Side-chain recognition between a nanobody and a DUF6966 protein

The target was a DUF6966 domain-containing protein from Gammaproteobacteria, possibly one domain of a longer chain. Its site consisted mostly of loops, bordered by helices.

Target sequence: MESKPDQLLHVIEEAAALMRSVGEDHWAGWLEKDARWIRASDFYGVQHFYSAFGGMGSITDLVIHPLNKHRVAESEISAVNDRLQYLLGRGYELAQEVRREEAGG

Starting nanobody: QVQLVESGGGLVQAGGSLRLSCAASGITIRYLLMGWYRQAPGKERELVAGISALGGRTYYADSVKGRFTISRDNAKNTVYLQMNSLKPEDTAVYYCAALSSSSREPLYWGQGTQVTVSS

In silico complex, binder last:
């Protein structure tokens, strides 16, 4: 069974790739930094990823849409946003688990 | 042609209330973050309140928490700012802004509405 940090890394990489494919460069760049840190076994990557969630304007508020300058066809908007929210939700859960284990929980 | 038009400003005594409205045309606001900014003479424009595109999450500057309430009505393509317990320090030009949910940078600005709070 793959470790929780490795599972988190794969989810982050997949989310970043999806974001890049539709022109979401701000958050993709955020996630790519996290992936680099986690790949190098730097726990800061998990903390930095986790910090992107919550609050107005955070990654949880991201909507992939042409009005937000994204390159996405109207017919694909729902599917892309559903997939992205699934990946971010999974990543959030994994990050919570990794953070809990690091704190000795 | 995109326009954001503020209304509801004016002169009010300290302790009073005002409700600002921001009507958008030429775009739908449902996919955008919306915010109210203010600028007092000689000061930088500051974000006072914000509301998410979906999910209804809000932000308030510390100086207005508990007194101001932001809301949106996507069917009317309008954002509101309810301002209660107004203080002279709230005196400013208030601007509505539409922001990208990606970069959080303003995409469009209104022309502003003056709010003056006298004691």
């Amino acid at each position: 069974m793959e470790s929780k940090p490795d599972q988190l890394l794969h989810v982050i990489e997949e989310a970043a790739a999806l974001m890049r494919s539709v022109g979401e460069d701000h958050w993709a760049g955020w996630l790519e930094k996290d992936a680099r840190w986690i790949r190098a076994s730097d726990f800061y990557g998990v903390q930095h990823f986790y910090s992107a969630f919550g609050g107005m304007g955070s990654i949880t508020d991201l909507v992939i849409h042409p009005l937000n300058k994204h390159r996405v066809a109207e017919s694909e908007i729902s599917a892309v946003n559903d997939r992205l929210q699934y990946l971010l939700g999974r990543g959030y859960e994994l990050a919570q688990e990794v953070r809990r284990e690091e704190a000795g929980g | 042609q995109v326009q954001l038009v503020e209304s509801g400003g004016g002169l009010v005594q300290a302790g009073g209330s005002l409700r600002l409205s921001c009507a958008a045309s030429g775009i739908t606001i449902r996919y955008l973050l919306m915010g109210w900014y203010r600028q007092a003479p000689g000061k930088e424009r500051e974000l006072v309140a914000g509301i998410s595109a979906l999910g209804g999450r809000t932000y308030y500057a510390d100086s207005v928490k508990g007194r101001f309430t932001i809301s949106r009505d996507n069917a009317k393509n309008t954002v509101y700012l309810q301002m209660n317990s107004l203080k002279p320090e709230d005196t400013a030009v208030y601007y509505c802004a539409a922001l990208s949910s990606s970069s959080r940078e303003p995409l469009y600005w209104g022309q502003g509405t003056q709010v003056t709070v006298s004691s």

In the starting complex, the nanobody's three binding loops, CDR1 to CDR3, lay mainly along the target's Met56 to Asn68, a stretch offering nonpolar side chains, an acidic Asp61 and exposed backbone. Residues are numbered sequentially along each chain, without an antibody scheme. All complexes were modelled, and every binding outcome is a prediction drawn from them. Each mutant was made from the best design so far, the baseline, and compared with it.

1. The first mutant combined Y31F in CDR1 with S100L in CDR3. Tyr31 had packed on the target's Val63 and His65, with a backbone hydrogen bond to Asn68, which Ser100 only grazed. The mutant scored above the start and became the baseline. Phe31 kept the tyrosine's contacts, while Leu100 packed on the target's Asn68 and Lys69. Elsewhere, the binder's Leu47 met Met56 and its Tyr59 engaged Gly55 and Asp61. Added packing may have helped, though neither swap was tested alone.

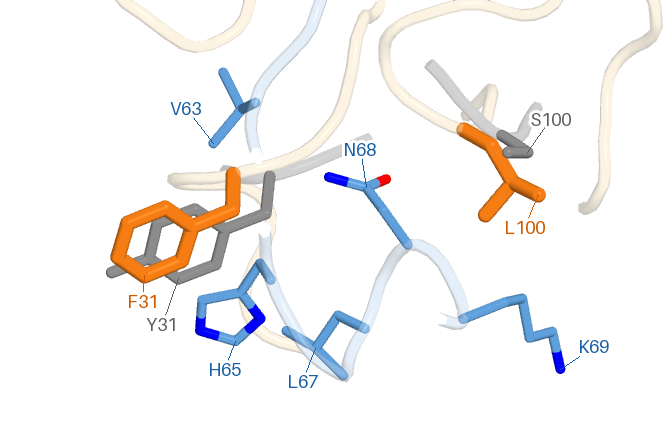
Y31F and S100L near the target's Val63, His65, Asn68 and Lys69, with old side chains gray, new ones orange and target residues blue. Only one of the repeated predictions is pictured each time, with dashes for its possible hydrogen bonds; the text follows the consensus of the predictions, so the two can differ.

2. G55Y replaced a CDR2 glycine with no steady contact, and L99R a CDR3 leucine resting on the target's Met56. The modelled interaction got weaker. Tyr55 reached the target's Gln85, but Arg99 only brushed Met56 and Gly57, and the binder's Leu100 and Arg104 lost contacts. The added ring apparently did not offset the lost packing.

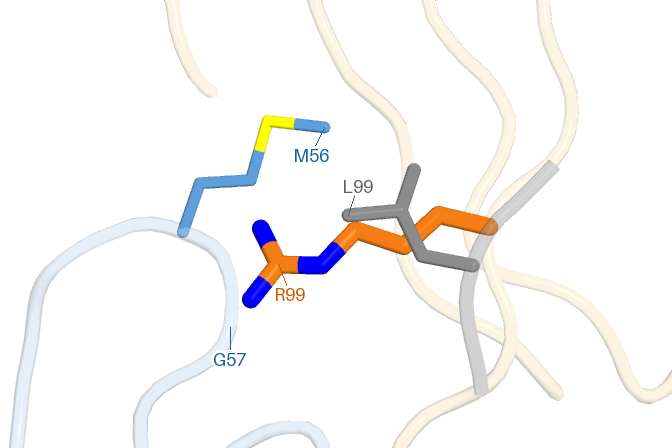
L99R beside the target's Met56 and Gly57.

3. L100P and S101Y altered neighbours in CDR3. Leu100 had packed on the target's Asn68 and Lys69, while Ser101 nestled against Leu62 and Val63, hydrogen-bonding to Asn68 and the Val63 backbone. This was a far poorer predicted binder, with no reliable pose. Proline restricts the backbone and tyrosine needs much more room than serine, so either could have disrupted the loop.

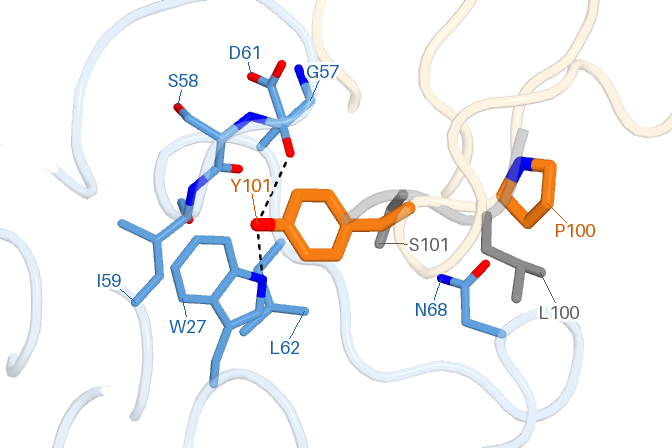
L100P and S101Y with the target's Trp27, Asp61, Leu62 and Asn68.

4. L33N in CDR1 accompanied S102R and R104T in CDR3. Leu33 had rested on the target's Met56, Ser102 had skimmed Glu24, Trp27 and Leu62, and Arg104 had touched Gly57 and bonded to the Met56 backbone. The mutant scored far below the baseline and could not be placed confidently. Removing two partners of Met56 was one plausible cause.

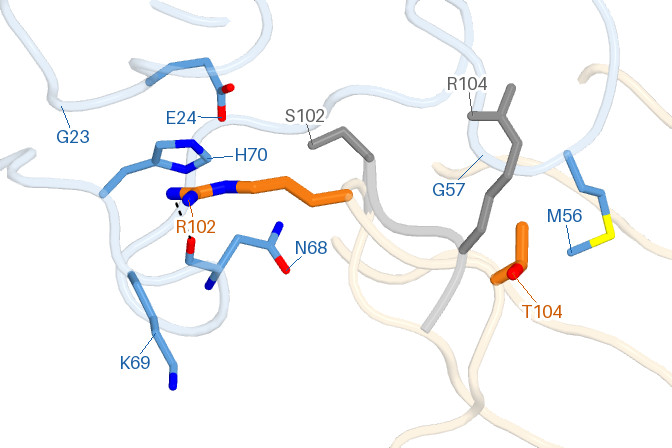
S102R and R104T near the target's Glu24, Met56, Gly57 and Asn68.

5. F31Y, L99R and L100S changed residues that packed, respectively, on the target's Val63 and His65, on Met56, and on Asn68 and Lys69. The result was a poorer predicted binder. Tyr31 preserved the ring's contacts, but Arg99 scarcely met Met56 and Ser100 packed only on Asn68. The binder's Ser101 shifted from Leu62 and Val63 toward Trp27 and Gly57, suggesting a less favourable seating of CDR3.

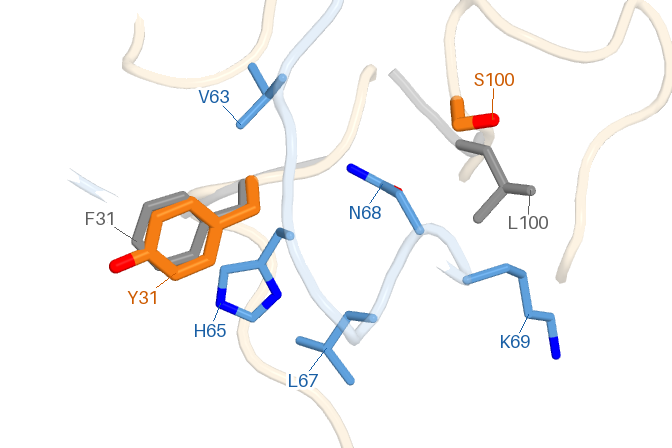
F31Y and L100S beside the target's Val63, His65, Asn68 and Lys69.

6. S52N in CDR2 was combined with G55Y and L99R. Ser52 had only grazed the target's Asp61, the binder's Gly55 had no steady partner, and Leu99 lay on Met56. The modelled interaction became much stronger, and all three swaps entered the baseline. Asn52 hydrogen-bonded to both the side chain and backbone of Asp61, the binder's Leu33 also packed there, and Tyr55 met Gln85. Only S52N distinguished this mutant from mutant 2, so it accounted for the gain in this setting, probably because the longer amide reached partners that serine could not.

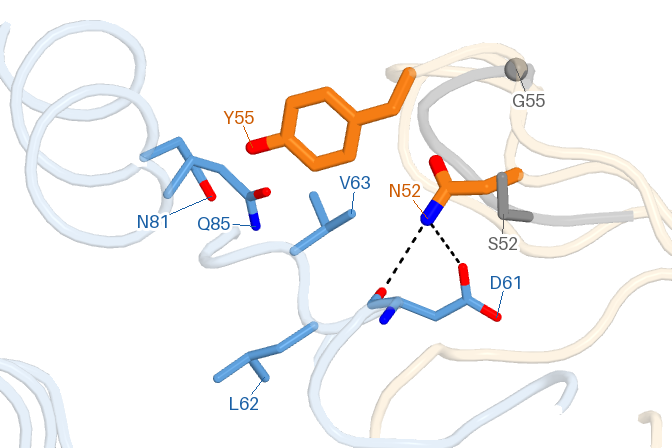
S52N and G55Y near the target's Asp61, Val63 and Gln85.

7. M34F in CDR1 and G50V in CDR2 enlarged two residues that lightly touched the target's Met56. The mutant fell far below the baseline, and its pose was uncertain. The extra bulk may have crowded Met56 or disturbed the nanobody's own packing.

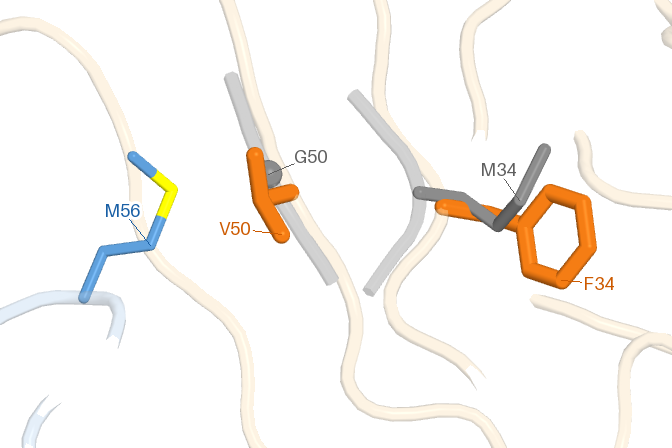
M34F and G50V around the target's Met56.

8. I27L in CDR1 came with L100F and S102G. Ile27 had packed on the target's Leu67, Leu100 now only skimmed Leu67 through Lys69, and Ser102 bonded to the Asn68 backbone. Predicted binding was much weaker. Phe100 packed on Leu67, but Leu27 and Gly102 made no steady contact. One new ring contact seemingly could not repay those losses.

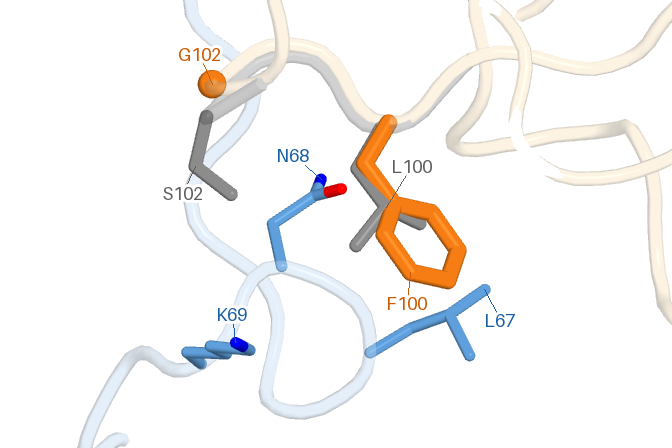
L100F and S102G beside the target's Leu67, Asn68 and Lys69.

9. R57Y in CDR2 joined R99Q and S101Y. Arg57 had rested on the target's Thr60, Arg99 had brushed Met56 and Gly57, and Ser101 had bonded to Val63 and Asn68. The mutant scored well below the baseline. Tyr57 kept Thr60 and bonded to Gln85, while Gln99 remained marginal. Tyr101 found the target's Trp27, Asp61 and Leu62 but gave up all the serine's hydrogen bonds, a likely cost.

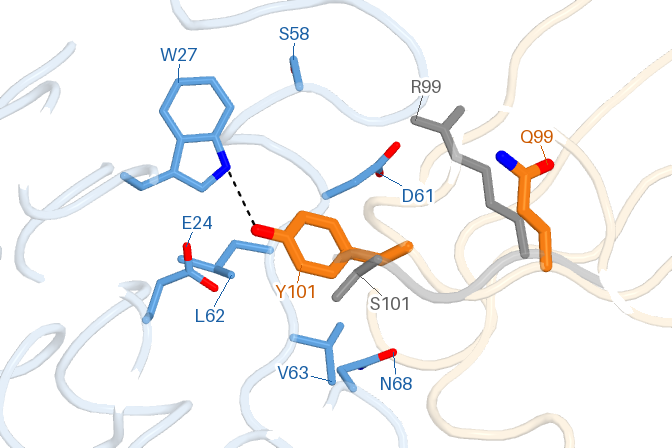
R99Q and S101Y with the target's Trp27, Asp61, Leu62, Val63 and Asn68.

10. A53T changed a CDR2 residue with no steady contact, while L100F and S101Y replaced the leucine skimming the target's Leu67 through Lys69 and the serine bonded to Val63 and Asn68. The modelled interaction weakened sharply. Thr53 stayed unengaged, Phe100 met Leu67, and Tyr101 bonded to Trp27 and the backbone of Gly57 and Ser58. However, the Val63 bond disappeared, as did the bond from the binder's Phe31 to Asn68. The new contacts probably came at the price of the original fit.

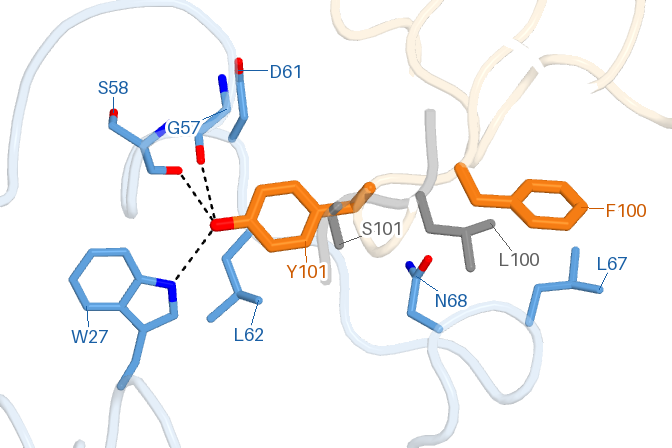
L100F and S101Y near the target's Trp27, Gly57, Ser58, Leu67 and Asn68.

11. L54F and Y59F in CDR2 were made with S101W. Leu54 had packed on the target's Val63, Tyr59 had covered Gly55 and Met56 and bonded to Asp61, and Ser101 had held Val63 and Asn68. This mutant was a much poorer predicted binder. Phe54 added contact with Asn81 and the binder's Arg57 formed a salt bridge with Asp61, yet Phe59 and Trp101 only packed. Losing the hydrogen bonds at both positions probably outweighed those gains.

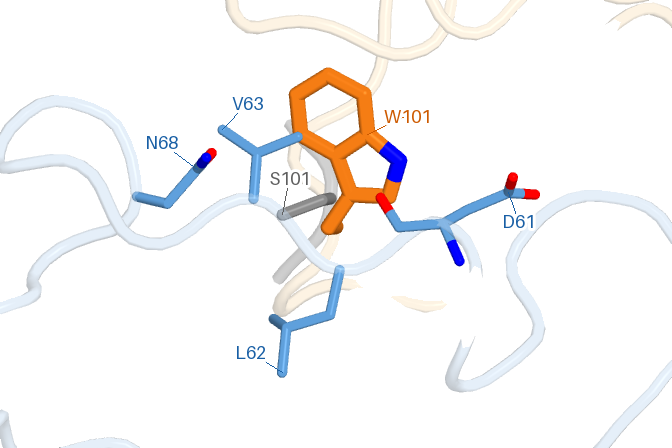
S101W among the target's Asp61, Leu62, Val63 and Asn68.

12. T28I altered a CDR1 threonine grazing the target's Leu67, and S101D the serine bonded to Val63 and Asn68. The pair scored far below the baseline. Ile28 made no steady contact. Asp101 packed on Leu62 but kept only the backbone bond to Asn68, and the binder's Phe31 lost its own. A charged carboxylate, unable to donate a hydrogen bond, was presumably a poor substitute for the hydroxyl.

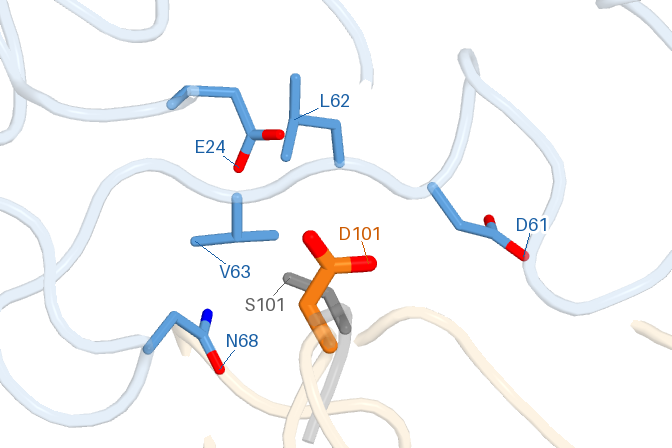
S101D with the target's Glu24, Leu62, Val63 and Asn68.

13. F31L, Y59K and S101T touched all three loops. Phe31 had lain on the target's Val63 and His65, Tyr59 on Gly55, Met56 and Asp61, and Ser101 had bonded to Val63 and Asn68. The modelled interaction was far weaker, with no dependable pose. Threonine retains a hydroxyl, but with two aromatic rings also removed, its own effect could not be judged.

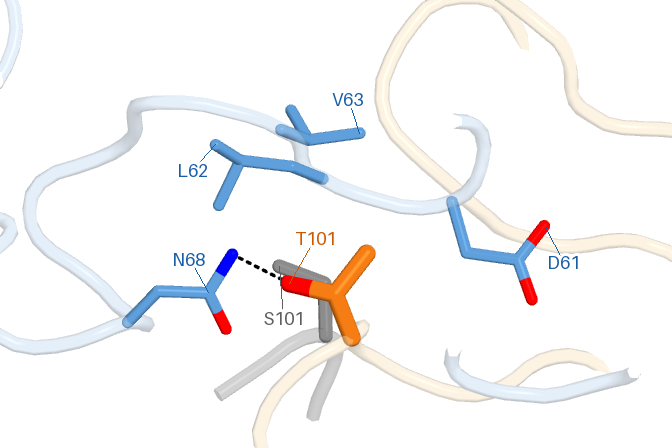
S101T beside the target's Asp61, Leu62, Val63 and Asn68.

14. T28I and L33Y both fell in CDR1, where Thr28 brushed the target's Leu67 and Leu33 fitted against Met56 and Asp61. The mutant ranked far below the baseline and lacked a convincing placement. Tyrosine may have been too large for the leucine's space, although T28I could also have contributed.

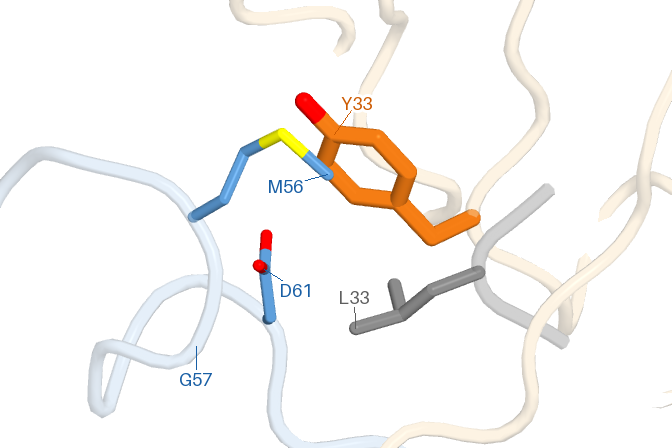
L33Y near the target's Met56, Gly57 and Asp61.

15. F31L, Y59N and S102K replaced the ring on the target's Val63 and His65, the ring on Gly55, Met56 and Asp61, and the serine bonded to the Asn68 backbone. A far poorer predicted binder resulted, again without a trustworthy pose. As in mutant 13, both rings were gone, suggesting that at least one mattered.

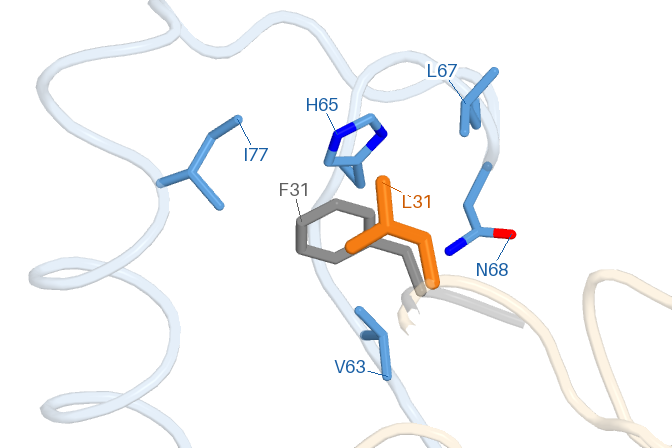
F31L, overlaid on the baseline's pose, near the target's Val63, His65 and Asn68.

16. F31Y changed the ring on the target's Val63 and His65, while A53V in CDR2 and L107D in CDR3 changed residues with no steady contact. The mutant scored above the baseline and replaced it. Tyr31 kept the same contacts, Val53 and Asp107 stayed unengaged, and the binder's Arg57 gained a salt bridge with Asp61. That bridge may have helped, but the contacts did not reveal which swap was responsible.

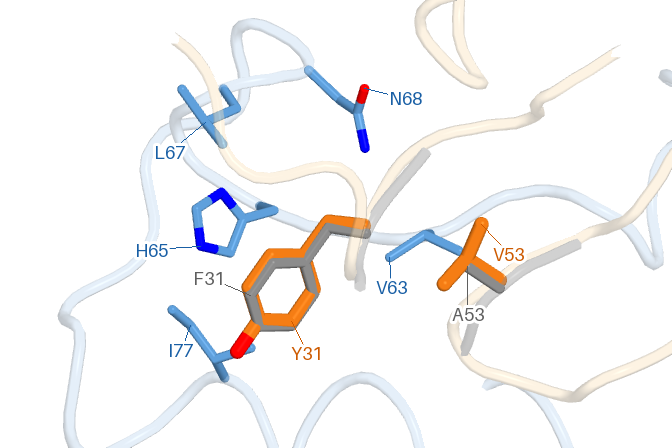
F31Y and A53V with the target's Val63, His65, Asn68 and Ile77.

Mutant 16 was the best overall, a far better predicted binder than the start, with a confidently modelled interface. It carried S52N, A53V, G55Y, L99R, S100L and L107D, with position 31 back to tyrosine.

Final nanobody: QVQLVESGGGLVQAGGSLRLSCAASGITIRYLLMGWYRQAPGKERELVAGINVLYGRTYYADSVKGRFTISRDNAKNTVYLQMNSLKPEDTAVYYCAARLSSSREPDYWGQGTQVTVSS

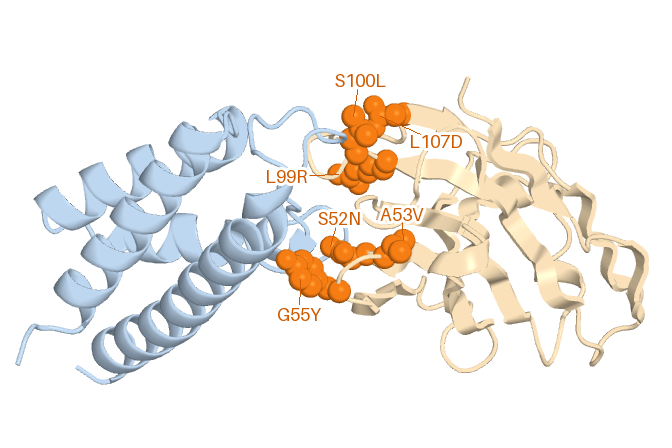
The final complex, with the target pale blue, the binder pale orange and side chains that differ from the start as orange spheres.

The predictions favoured surrounding the target's Asp61 with polar partners: the binder's Asn52, which gave the clearest gain, together with Arg57 and the hydroxyl of Tyr59. They favoured nonpolar cover for the target's Met56 from Leu33, Leu47 and the Tyr59 ring, and for its Val63 and His65 from an aromatic residue at binder position 31, either tyrosine or phenylalanine. In CDR3 they favoured small hydroxyl side chains, with Ser101 bonding to the target's Val63 backbone and Asn68, and Ser102 to the Asn68 backbone. Tyr55 and Arg99 were tolerated alongside Asn52 but unfavourable as a pair without it.

The changes to avoid were replacing the binder's Ser101 or Leu33, enlarging its positions 34 and 50, and removing the rings at 31 and 59, although each was tested only in combination with other swaps. Bulky residues that found new contacts while displacing established hydrogen bonds consistently accompanied weaker predicted binding.